# A minibinder against a group II intron maturase-specific domain

The target is a bacterial group II intron maturase-specific domain-containing protein.

Target sequence: MKHLTGRTQSRSWAEIRDSLRRAVTGWVNYYALADAKRHMAELDEHLRRRMRQLAWKQWKTCKRRQQRLKQLGVSDYWAIRAGGASQGPWRMSKSPPLHHALSNRYWHKVGLVSFSQQYQLRRT

Starting binder sequence: MSNNEKFEALMERFEGLPEDASPSEQLELFQQMAKVVDPKSPKYVLRFVDALAAVQAKAIFGNQ

Co-folded model of the target and the binder:
């Protein structure tokens, strides 16, 4: 239970990312399948969609969603329309504005821990 | 307790964490889930992927 104290639980994204990389790498190494490359890519597609959903939920308000989309390169017109959308977050996670804003390039830049990345390191 | 039962118990604890739980609390449960998740079960693998997304999202977006 000592690991759950609030004073000792502040960790940077870099520290959490490194811990996640080790856990995912261990899982990939232990459970590698003969045709795993396509399977890992499918898991990553689901992961990225879930990440877009969670970002949308975290932004919460119409105003904040518009601001974040604009900051991520979505046009003012589409940011305003997306921010006012009535669709739930899971449906929005497939939408073109969220794909543009939170693209595969974006996830790579922030260092998202993914299954394909860890699988590919294992094979090279 | 079977690995599937262990995973379900861990996932229930993970999902029950309060919104202000630290990323460290989520990470500890995730690490335990990684040890027991059955890679041949599509149901549990997708739940495991969802947990990975939750830990990363909290760490990446939680301070925005």
């Amino acid at each position: 239970m000592k690991h759950l104290t609030g004073r000792t639980q502040s960790r940077s994204w870099a520290e959490i990312r490194d811990s996640l990389r080790r856990a995912v790498t261990g899982w990939v190494n232990y459970y590698a399948l003969a045709d795993a490359k396509r399977h890992m890519a499918e898991l990553d597609e689901h992961l990225r969609r879930r990440m877009r959903q969670l970002a949308w939920k975290q932004w919460k308000t119409c105003k904040r969603r518009q601001q974040r989309l604009k900051q991520l390169g979505v046009s003012d017109y589409w940011a305003i329309r997306a921010g006012g959308a009535s669709q739930g977050p899971w449906r929005m996670s497939k939408s073109p504005p969220l794909h543009h804003a939170l693209s595969n390039r974006y996830w790579h830049k922030v260092g998202l821990v993914s299954f394909s990345q860890q699988y590919q390191l294992r094979r090279t | 307790m079977s690995n599937n039962e262990k995973f379900e118990a861990l996932m229930e604890r993970f999902e029950g964490l309060p919104e202000d739980a630290s990323p460290s609390e989520q990470l500890e449960l995730f690490q335990q889930m990684a040890k027991v998740v059955d890679p041949k079960s599509p149901k549990y693998v997708l739940r495991f992927v969802d947990a990975l997304a939750a830990v990363q999202a909290k760490a990446i977006f939680g301070n925005q």

All structures here are computed, and the effect of each change is inferred from the predicted interface rather than measured.

## Helix 3 and its neighbours

In the first trial, the binder is altered by p.Asp50Asn + p.Leu52Gly. Its predicted grip stays about as it was, and the starting design remains the parent, the best design so far. In binder helix 3, Asn50 keeps the hydrogen bond to target His46 but, being neutral, loses the salt bridge to target Arg50. Gly52 gives up leucine's contacts with target Val24, Leu47 and Phe115 and only grazes Leu20. New contacts from binder Leu27, Ala34 and Val37 may offset these losses.

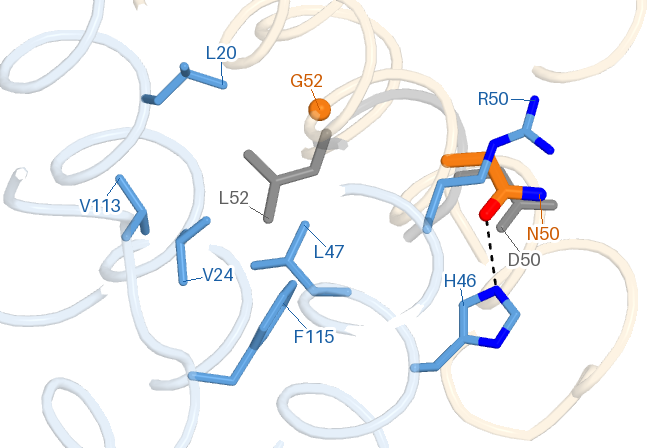
The changes p.Asp50Asn + p.Leu52Gly near target Leu20, His46, Arg50 and Phe115, with old side chains in gray, new ones in orange and target residues in blue. These views use one predicted model apiece and draw its polar contacts as dashes; the text goes by what most predictions agree on, which may be fewer bonds.

The next change is p.Pro39Leu + p.Ala59Asn, and the predicted hold is looser, so the parent stays. In the binder's loop, Leu39 adds target Tyr30 to proline's partners, Trp27 and Tyr31. In helix 3, Asn59 adds target Leu4 to Trp13 and Ile16. The extra contacts do not explain the decline. Losing proline's rigidity or placing a polar amide among nonpolar side chains could be responsible.

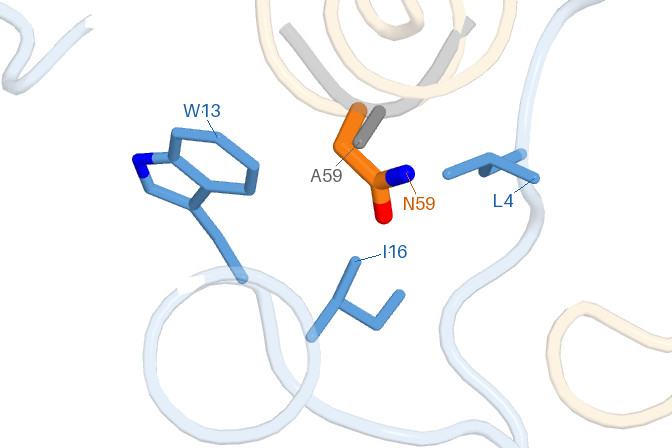
The change p.Ala59Asn beside target Leu4, Trp13 and Ile16.

The modelled interface after p.Val55Ile is plausibly more stable, and this design becomes the parent. Both residues rest against target Leu20 from binder helix 3. Isoleucine has no new partner, but its extra carbon may fill the space beside that leucine more snugly while keeping the contact hydrophobic.

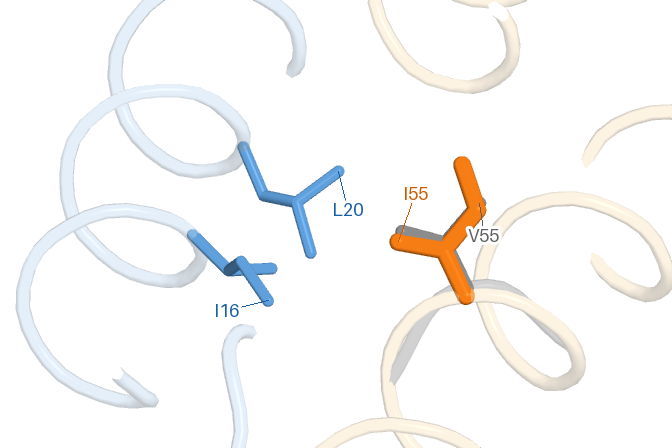
The change p.Val55Ile beside target Ile16 and Leu20.

The pair p.Ala34Lys + p.Asp50Glu leaves a weaker predicted binder and is dropped. In binder helix 2, Lys34 leans on target Ala23 and Trp27, which alanine only brushed. Binder Glu50 retains the salt bridge to target Arg50 but loses the hydrogen bond to target His46. Binder Phe30, Phe48 and Ala53 also lose contacts with target Val24, Phe115 and Arg50, respectively, so the longer side chains may disturb the wider fit.

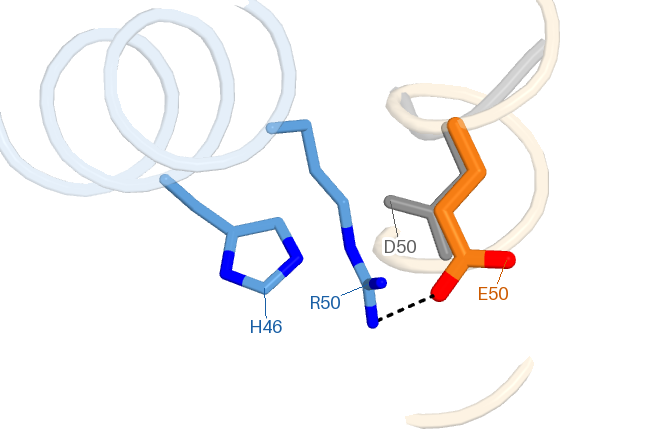
The change p.Asp50Glu beside target His46 and Arg50.

## Around target Trp27 and Phe115

With p.Phe30Leu + p.Val37Tyr, the binder's predicted grip is greatly loosened, and the parent stands. Phe30 in binder helix 2 spans target Leu20, Ala23 and Val24, whereas leucine scarcely reaches Leu20. In the binder's loop, Tyr37 keeps valine's contact with target Trp27 and adds target Tyr30, while binder Leu52 loses target Leu47. Uncovering the hydrophobic patch beneath the phenyl ring is a likely cost, though the two changes arrive together.

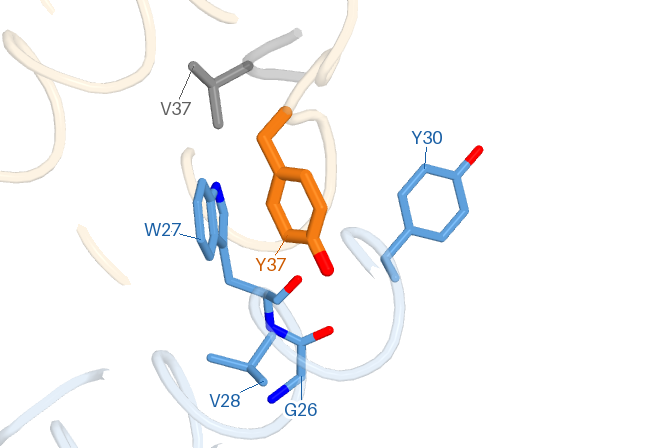
The change p.Val37Tyr beside target Trp27, Val28 and Tyr30.

For p.Val49Ser, the computed hold is neither clearly tighter nor looser, and the parent is kept. Valine in binder helix 3 touches target Leu43, His46, Leu47 and Phe115, while the smaller, polar serine keeps only Phe115. The contacts do not explain this tolerance, which shows that a well-connected residue can be dispensable in a prediction.

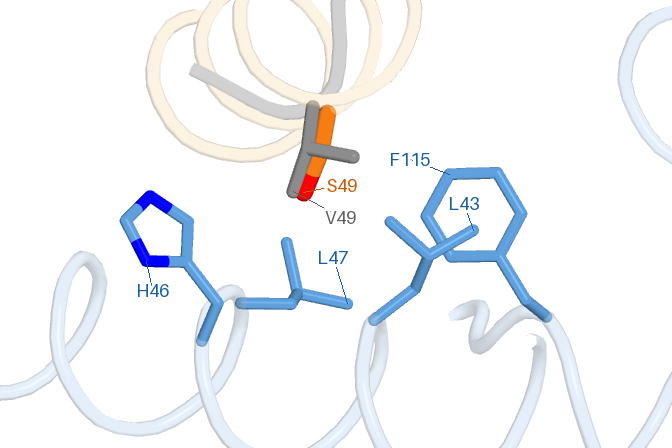
The change p.Val49Ser among target Leu43, His46, Leu47 and Phe115.

The predicted interface after p.Val37Phe is plausibly less stable, so valine stays. Phenylalanine meets target Trp27, just as valine does, and gains no other partner. Its ring may be too bulky for this position in the binder's loop, which suggests that tyrosine also contributed to the earlier decline.

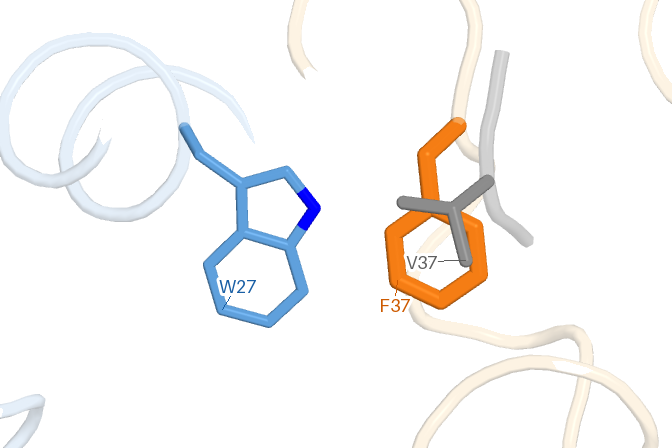
The change p.Val37Phe beside target Trp27.

## Helix 2 and the flanks of the interface

The pair p.Asn4Asp + p.Pro23Phe yields a stronger predicted binder, which becomes the parent. Position 4, in binder helix 1, has no lasting target contact with either residue. At the start of binder helix 2, proline touches target Arg11 and Ile16, whereas phenylalanine touches only Ile16. The backbone of binder Pro39 gains a hydrogen bond to target His39. The local contacts offer no clear reason for the gain, and neither change can be credited alone.

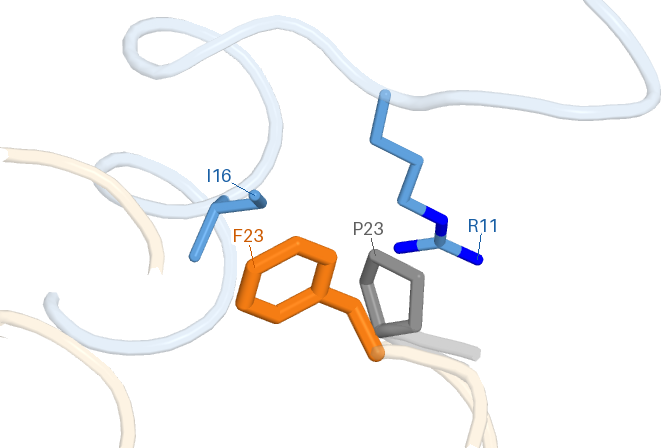
The change p.Pro23Phe beside target Arg11 and Ile16.

The binder is next altered by p.Leu27Asn + p.Val36Asp. Its predicted grip is much loosened, and both changes are discarded. In binder helix 2, Asn27 replaces leucine's packing against target Ser19 with a hydrogen bond, and Asp36 loses valine's faint contact with target Tyr31. Binder Phe30 parts from target Val24, Ala34 parts from target Trp27, and the backbone of binder Val37 loses its hydrogen bond to that tryptophan. Two polar replacements may unsettle the way this helix sits.

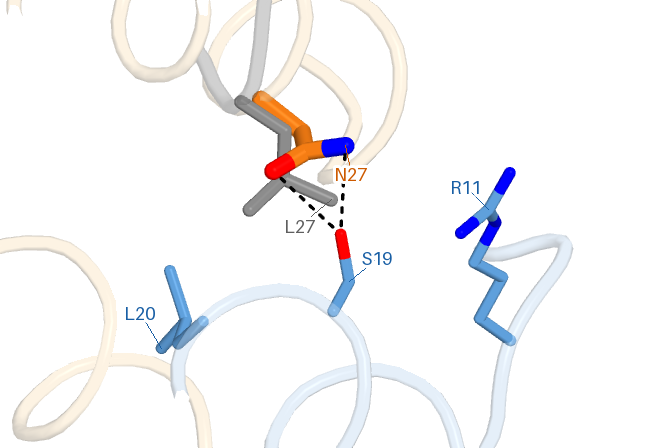
The change p.Leu27Asn near target Arg11, Ser19 and Leu20.

Under p.Leu46His + p.Phe48Met + p.Phe61Arg, all in binder helix 3, the modelled hold is far looser, and the parent stays. Position 46 still meets target His46. Met48 keeps target Trp27 but loses Phe115, and Arg61 keeps target Gln58 but loses Ala55 and Trp107. Binder Phe30 shifts from target Leu20 and Val24 to Trp27, and binder Leu27 leaves target Ser19. Removing two aromatic rings from largely nonpolar sites plausibly contributes, although no single change is isolated.

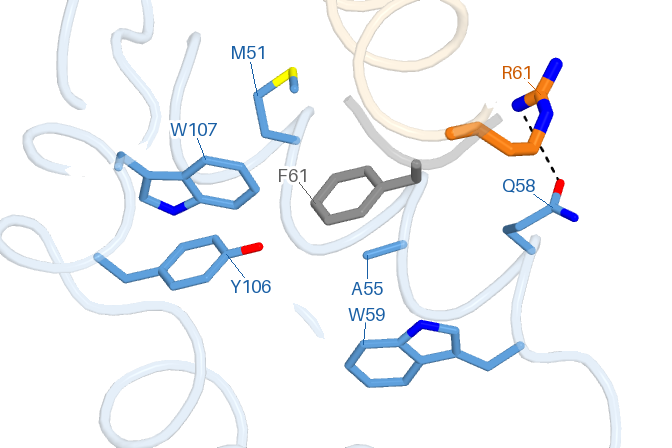
The change p.Phe61Arg near target Ala55, Gln58 and Trp107.

The predicted interface after the reversion p.Phe23Pro is plausibly as stable as before, and the parent keeps Phe23. Proline touches target Ile16, as phenylalanine does, and recovers target Arg11. The ring therefore seems unnecessary for the earlier gain, though this does not establish that binder Asp4 caused it.

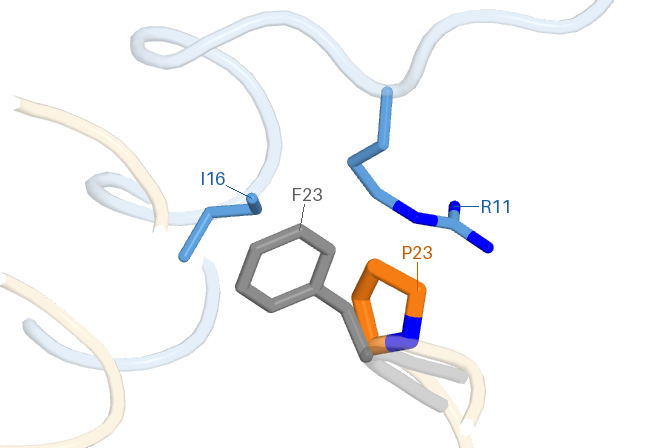
The change p.Phe23Pro beside target Arg11 and Ile16.

The pair p.Phe23His + p.Ile60Pro leaves a weaker predicted binder and is not kept. Binder His23 adds target Trp13 to Ile16, but binder Pro60 nearly loses isoleucine's contact with Trp13. Binder Asp50 and Ala57 lose packing with target Arg50 and Met51, and binder Pro39 loses its hydrogen bond to target His39. Proline has no backbone amide hydrogen, so it can suit the start of a helix, as at position 23, yet may distort the late turn of helix 3.

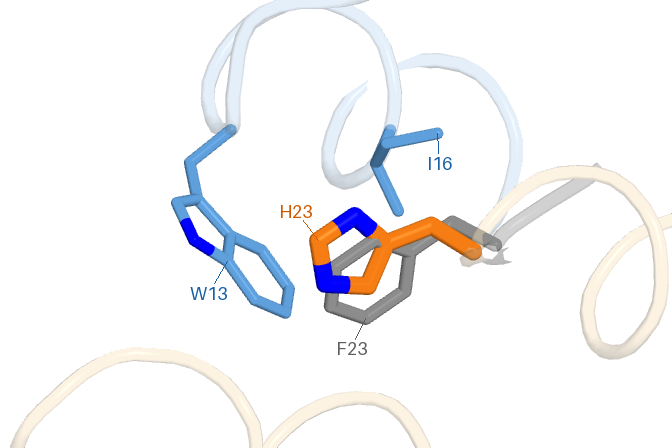
The change p.Phe23His beside target Trp13 and Ile16.

## The middle of helix 3 and the surrounding contacts

With p.Leu46Thr + p.Ala53Asn, the predicted grip is sharply loosened, so the parent is retained. Binder Thr46 only skims target His46, against which leucine rested. Binder Asn53 keeps target Met51 and hydrogen-bonds to the backbone of target Leu47, but loses alanine's contact with target Arg50. Binder Val49, Ala34 and Pro39 also lose contacts. Threonine may be too short, and asparagine too large or polar for the place where the helices meet.

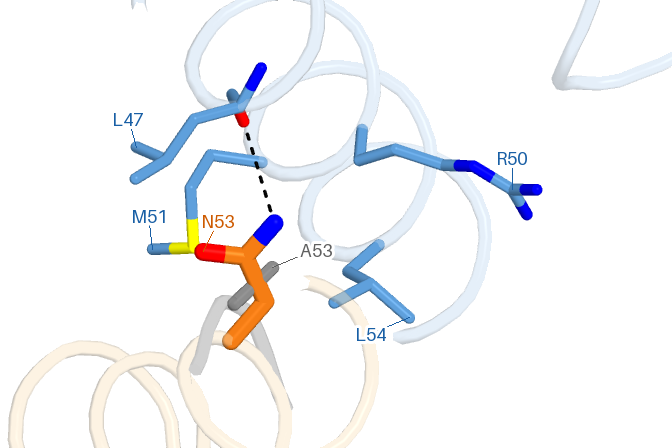
The change p.Ala53Asn among target Leu47, Arg50, Met51 and Leu54.

For p.Ser24Glu + p.Asp38Ser + p.Phe48Trp, the computed hold is tighter, and all three changes pass into the new parent. In binder helix 2, Glu24 turns serine's hydrogen bond with target Arg11 into a salt bridge. In the loop, Ser38 touches target Tyr31, as aspartate did. In helix 3, Trp48 keeps target Trp27 and Phe115, presenting a broader ring. Charge pairing and greater aromatic surface may outweigh the contacts lost by binder Ala34, Pro39 and Leu52, but each change's share is unknown.

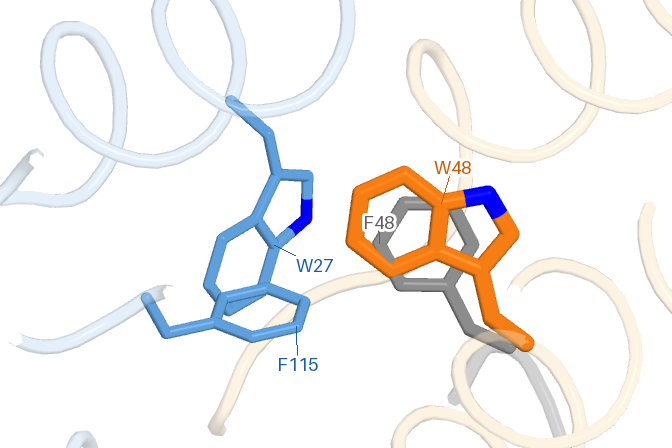
The change p.Phe48Trp beside target Trp27 and Phe115.

The modelled interface after p.Phe23Trp + p.Leu52Tyr + p.Phe61Leu is plausibly far less stable, and the parent stands. In this parent, binder Phe23 reaches target Arg11, Ile16, Ser19 and Leu20, but tryptophan keeps only Ile16. Binder Tyr52 adds target Val24 and Val113, hydrogen-bonding to the latter's backbone. Binder Leu61 trades target Leu102 and Trp107 for Leu54 and a backbone hydrogen bond to Gln58. The salt bridge from binder Glu24 disappears. Crowding in the centre and weaker packing at the ends may outweigh the new bonds.

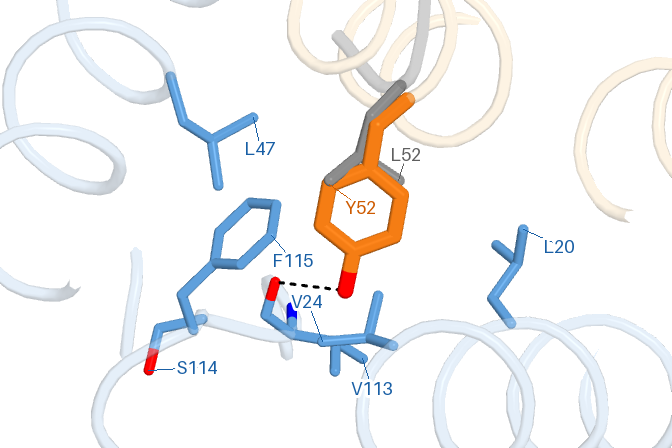
The change p.Leu52Tyr among target Leu20, Val24, Leu47, Val113 and Phe115.

The single change p.Ala53Asp leaves a weaker predicted binder and is dropped. Aspartate adds target Leu47 to alanine's partners, Arg50 and Met51, but forms no salt bridge with the arginine. Binder Val49 loses target His46, and binder Val37 loses a backbone hydrogen bond to target Tyr31. As with asparagine, a larger polar group seems to fit poorly here, and burying a charge may add to the cost.

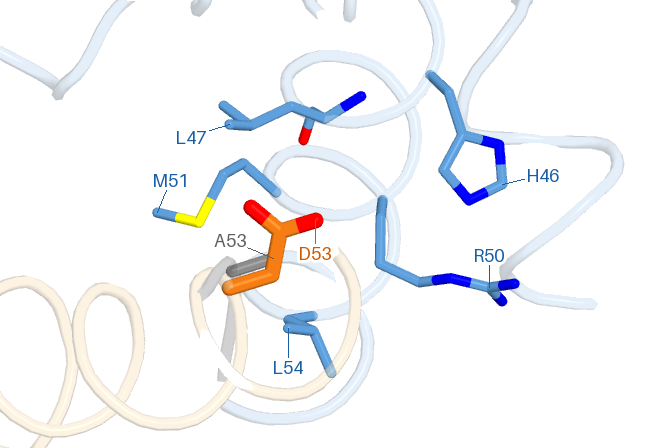
The change p.Ala53Asp among target Leu47, Arg50 and Met51.

The binder is altered by p.Phe23Trp + p.Ala34Glu + p.Gln64Trp. Its predicted grip is loosened, and the parent is kept. This time, binder Trp23 preserves all of phenylalanine's partners. Binder Glu34 settles against target Ala23 and Trp27, hydrogen-bonding to the latter's backbone. At the binder's tail, Trp64 exchanges a hydrogen bond to target Arg68 for packing against Ala55, Trp59 and Arg68. These gains do not explain the outcome, but binder Phe30 again loses target Val24, as it did when position 34 held lysine.

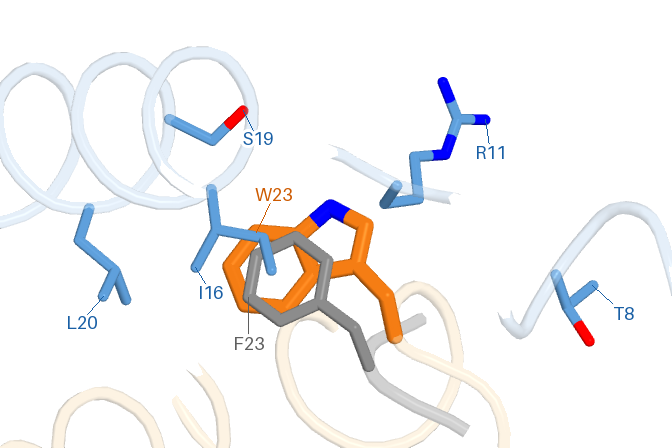
The change p.Phe23Trp near target Arg11, Ile16, Ser19 and Leu20.

## The interface as a whole

The best design carries p.Asn4Asp + p.Pro23Phe + p.Ser24Glu + p.Asp38Ser + p.Phe48Trp + p.Val55Ile. Its interface is confidently modelled, and its predicted binding is far better than that of the starting design.

Final binder sequence: MSNDEKFEALMERFEGLPEDASFEEQLELFQQMAKVVSPKSPKYVLRWVDALAAIQAKAIFGNQ

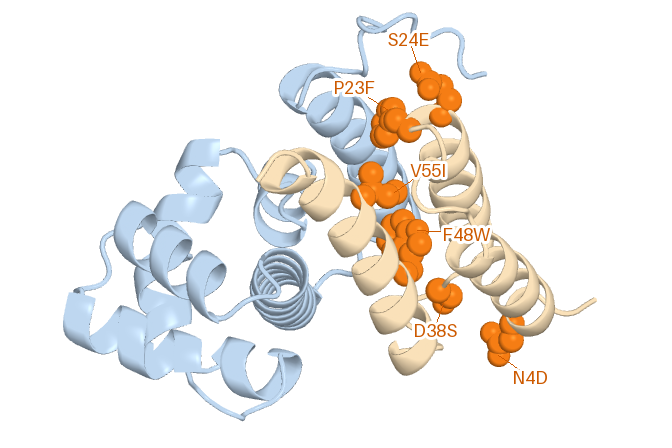
The final complex, with the target in pale blue, the binder in pale orange and side chains that differ from the start as orange spheres.

The predictions favor a mainly hydrophobic face built from binder helices 2 and 3. Binder Phe30 covers target Leu20, Ala23 and Val24, and every design that loses its Val24 contact fares worse. Isoleucine at binder position 55, against target Leu20, is the only gain traced to a single change. The best designs also keep an aromatic ring at binder position 48, against target Trp27 and Phe115, and another at 61, against target Trp107. Binder Leu27, Leu46 and Ile60 supply further nonpolar packing, though changes there were only tested in combination.

Polar groups fit where they have partners, with binder Glu24 facing target Arg11 and binder Asp50 facing target His46 and Arg50, although the latter salt bridge appears dispensable. Binder Gln56, never varied, hydrogen-bonds to the backbone of target Val113. Binder position 23 accepts proline or phenylalanine, and positions 49 and 52 tolerate smaller residues in the settings tried.

The predictions favor compact nonpolar side chains at binder positions 37 and 53, and argue against an aromatic ring at 37 or aspartate at 53. With less certainty, they discourage asparagine at 53, long charged residues at 34, tyrosine at 52 and proline late in helix 3. Above all, they favor changes that preserve the existing fit, since added contacts often accompany a weaker predicted interface.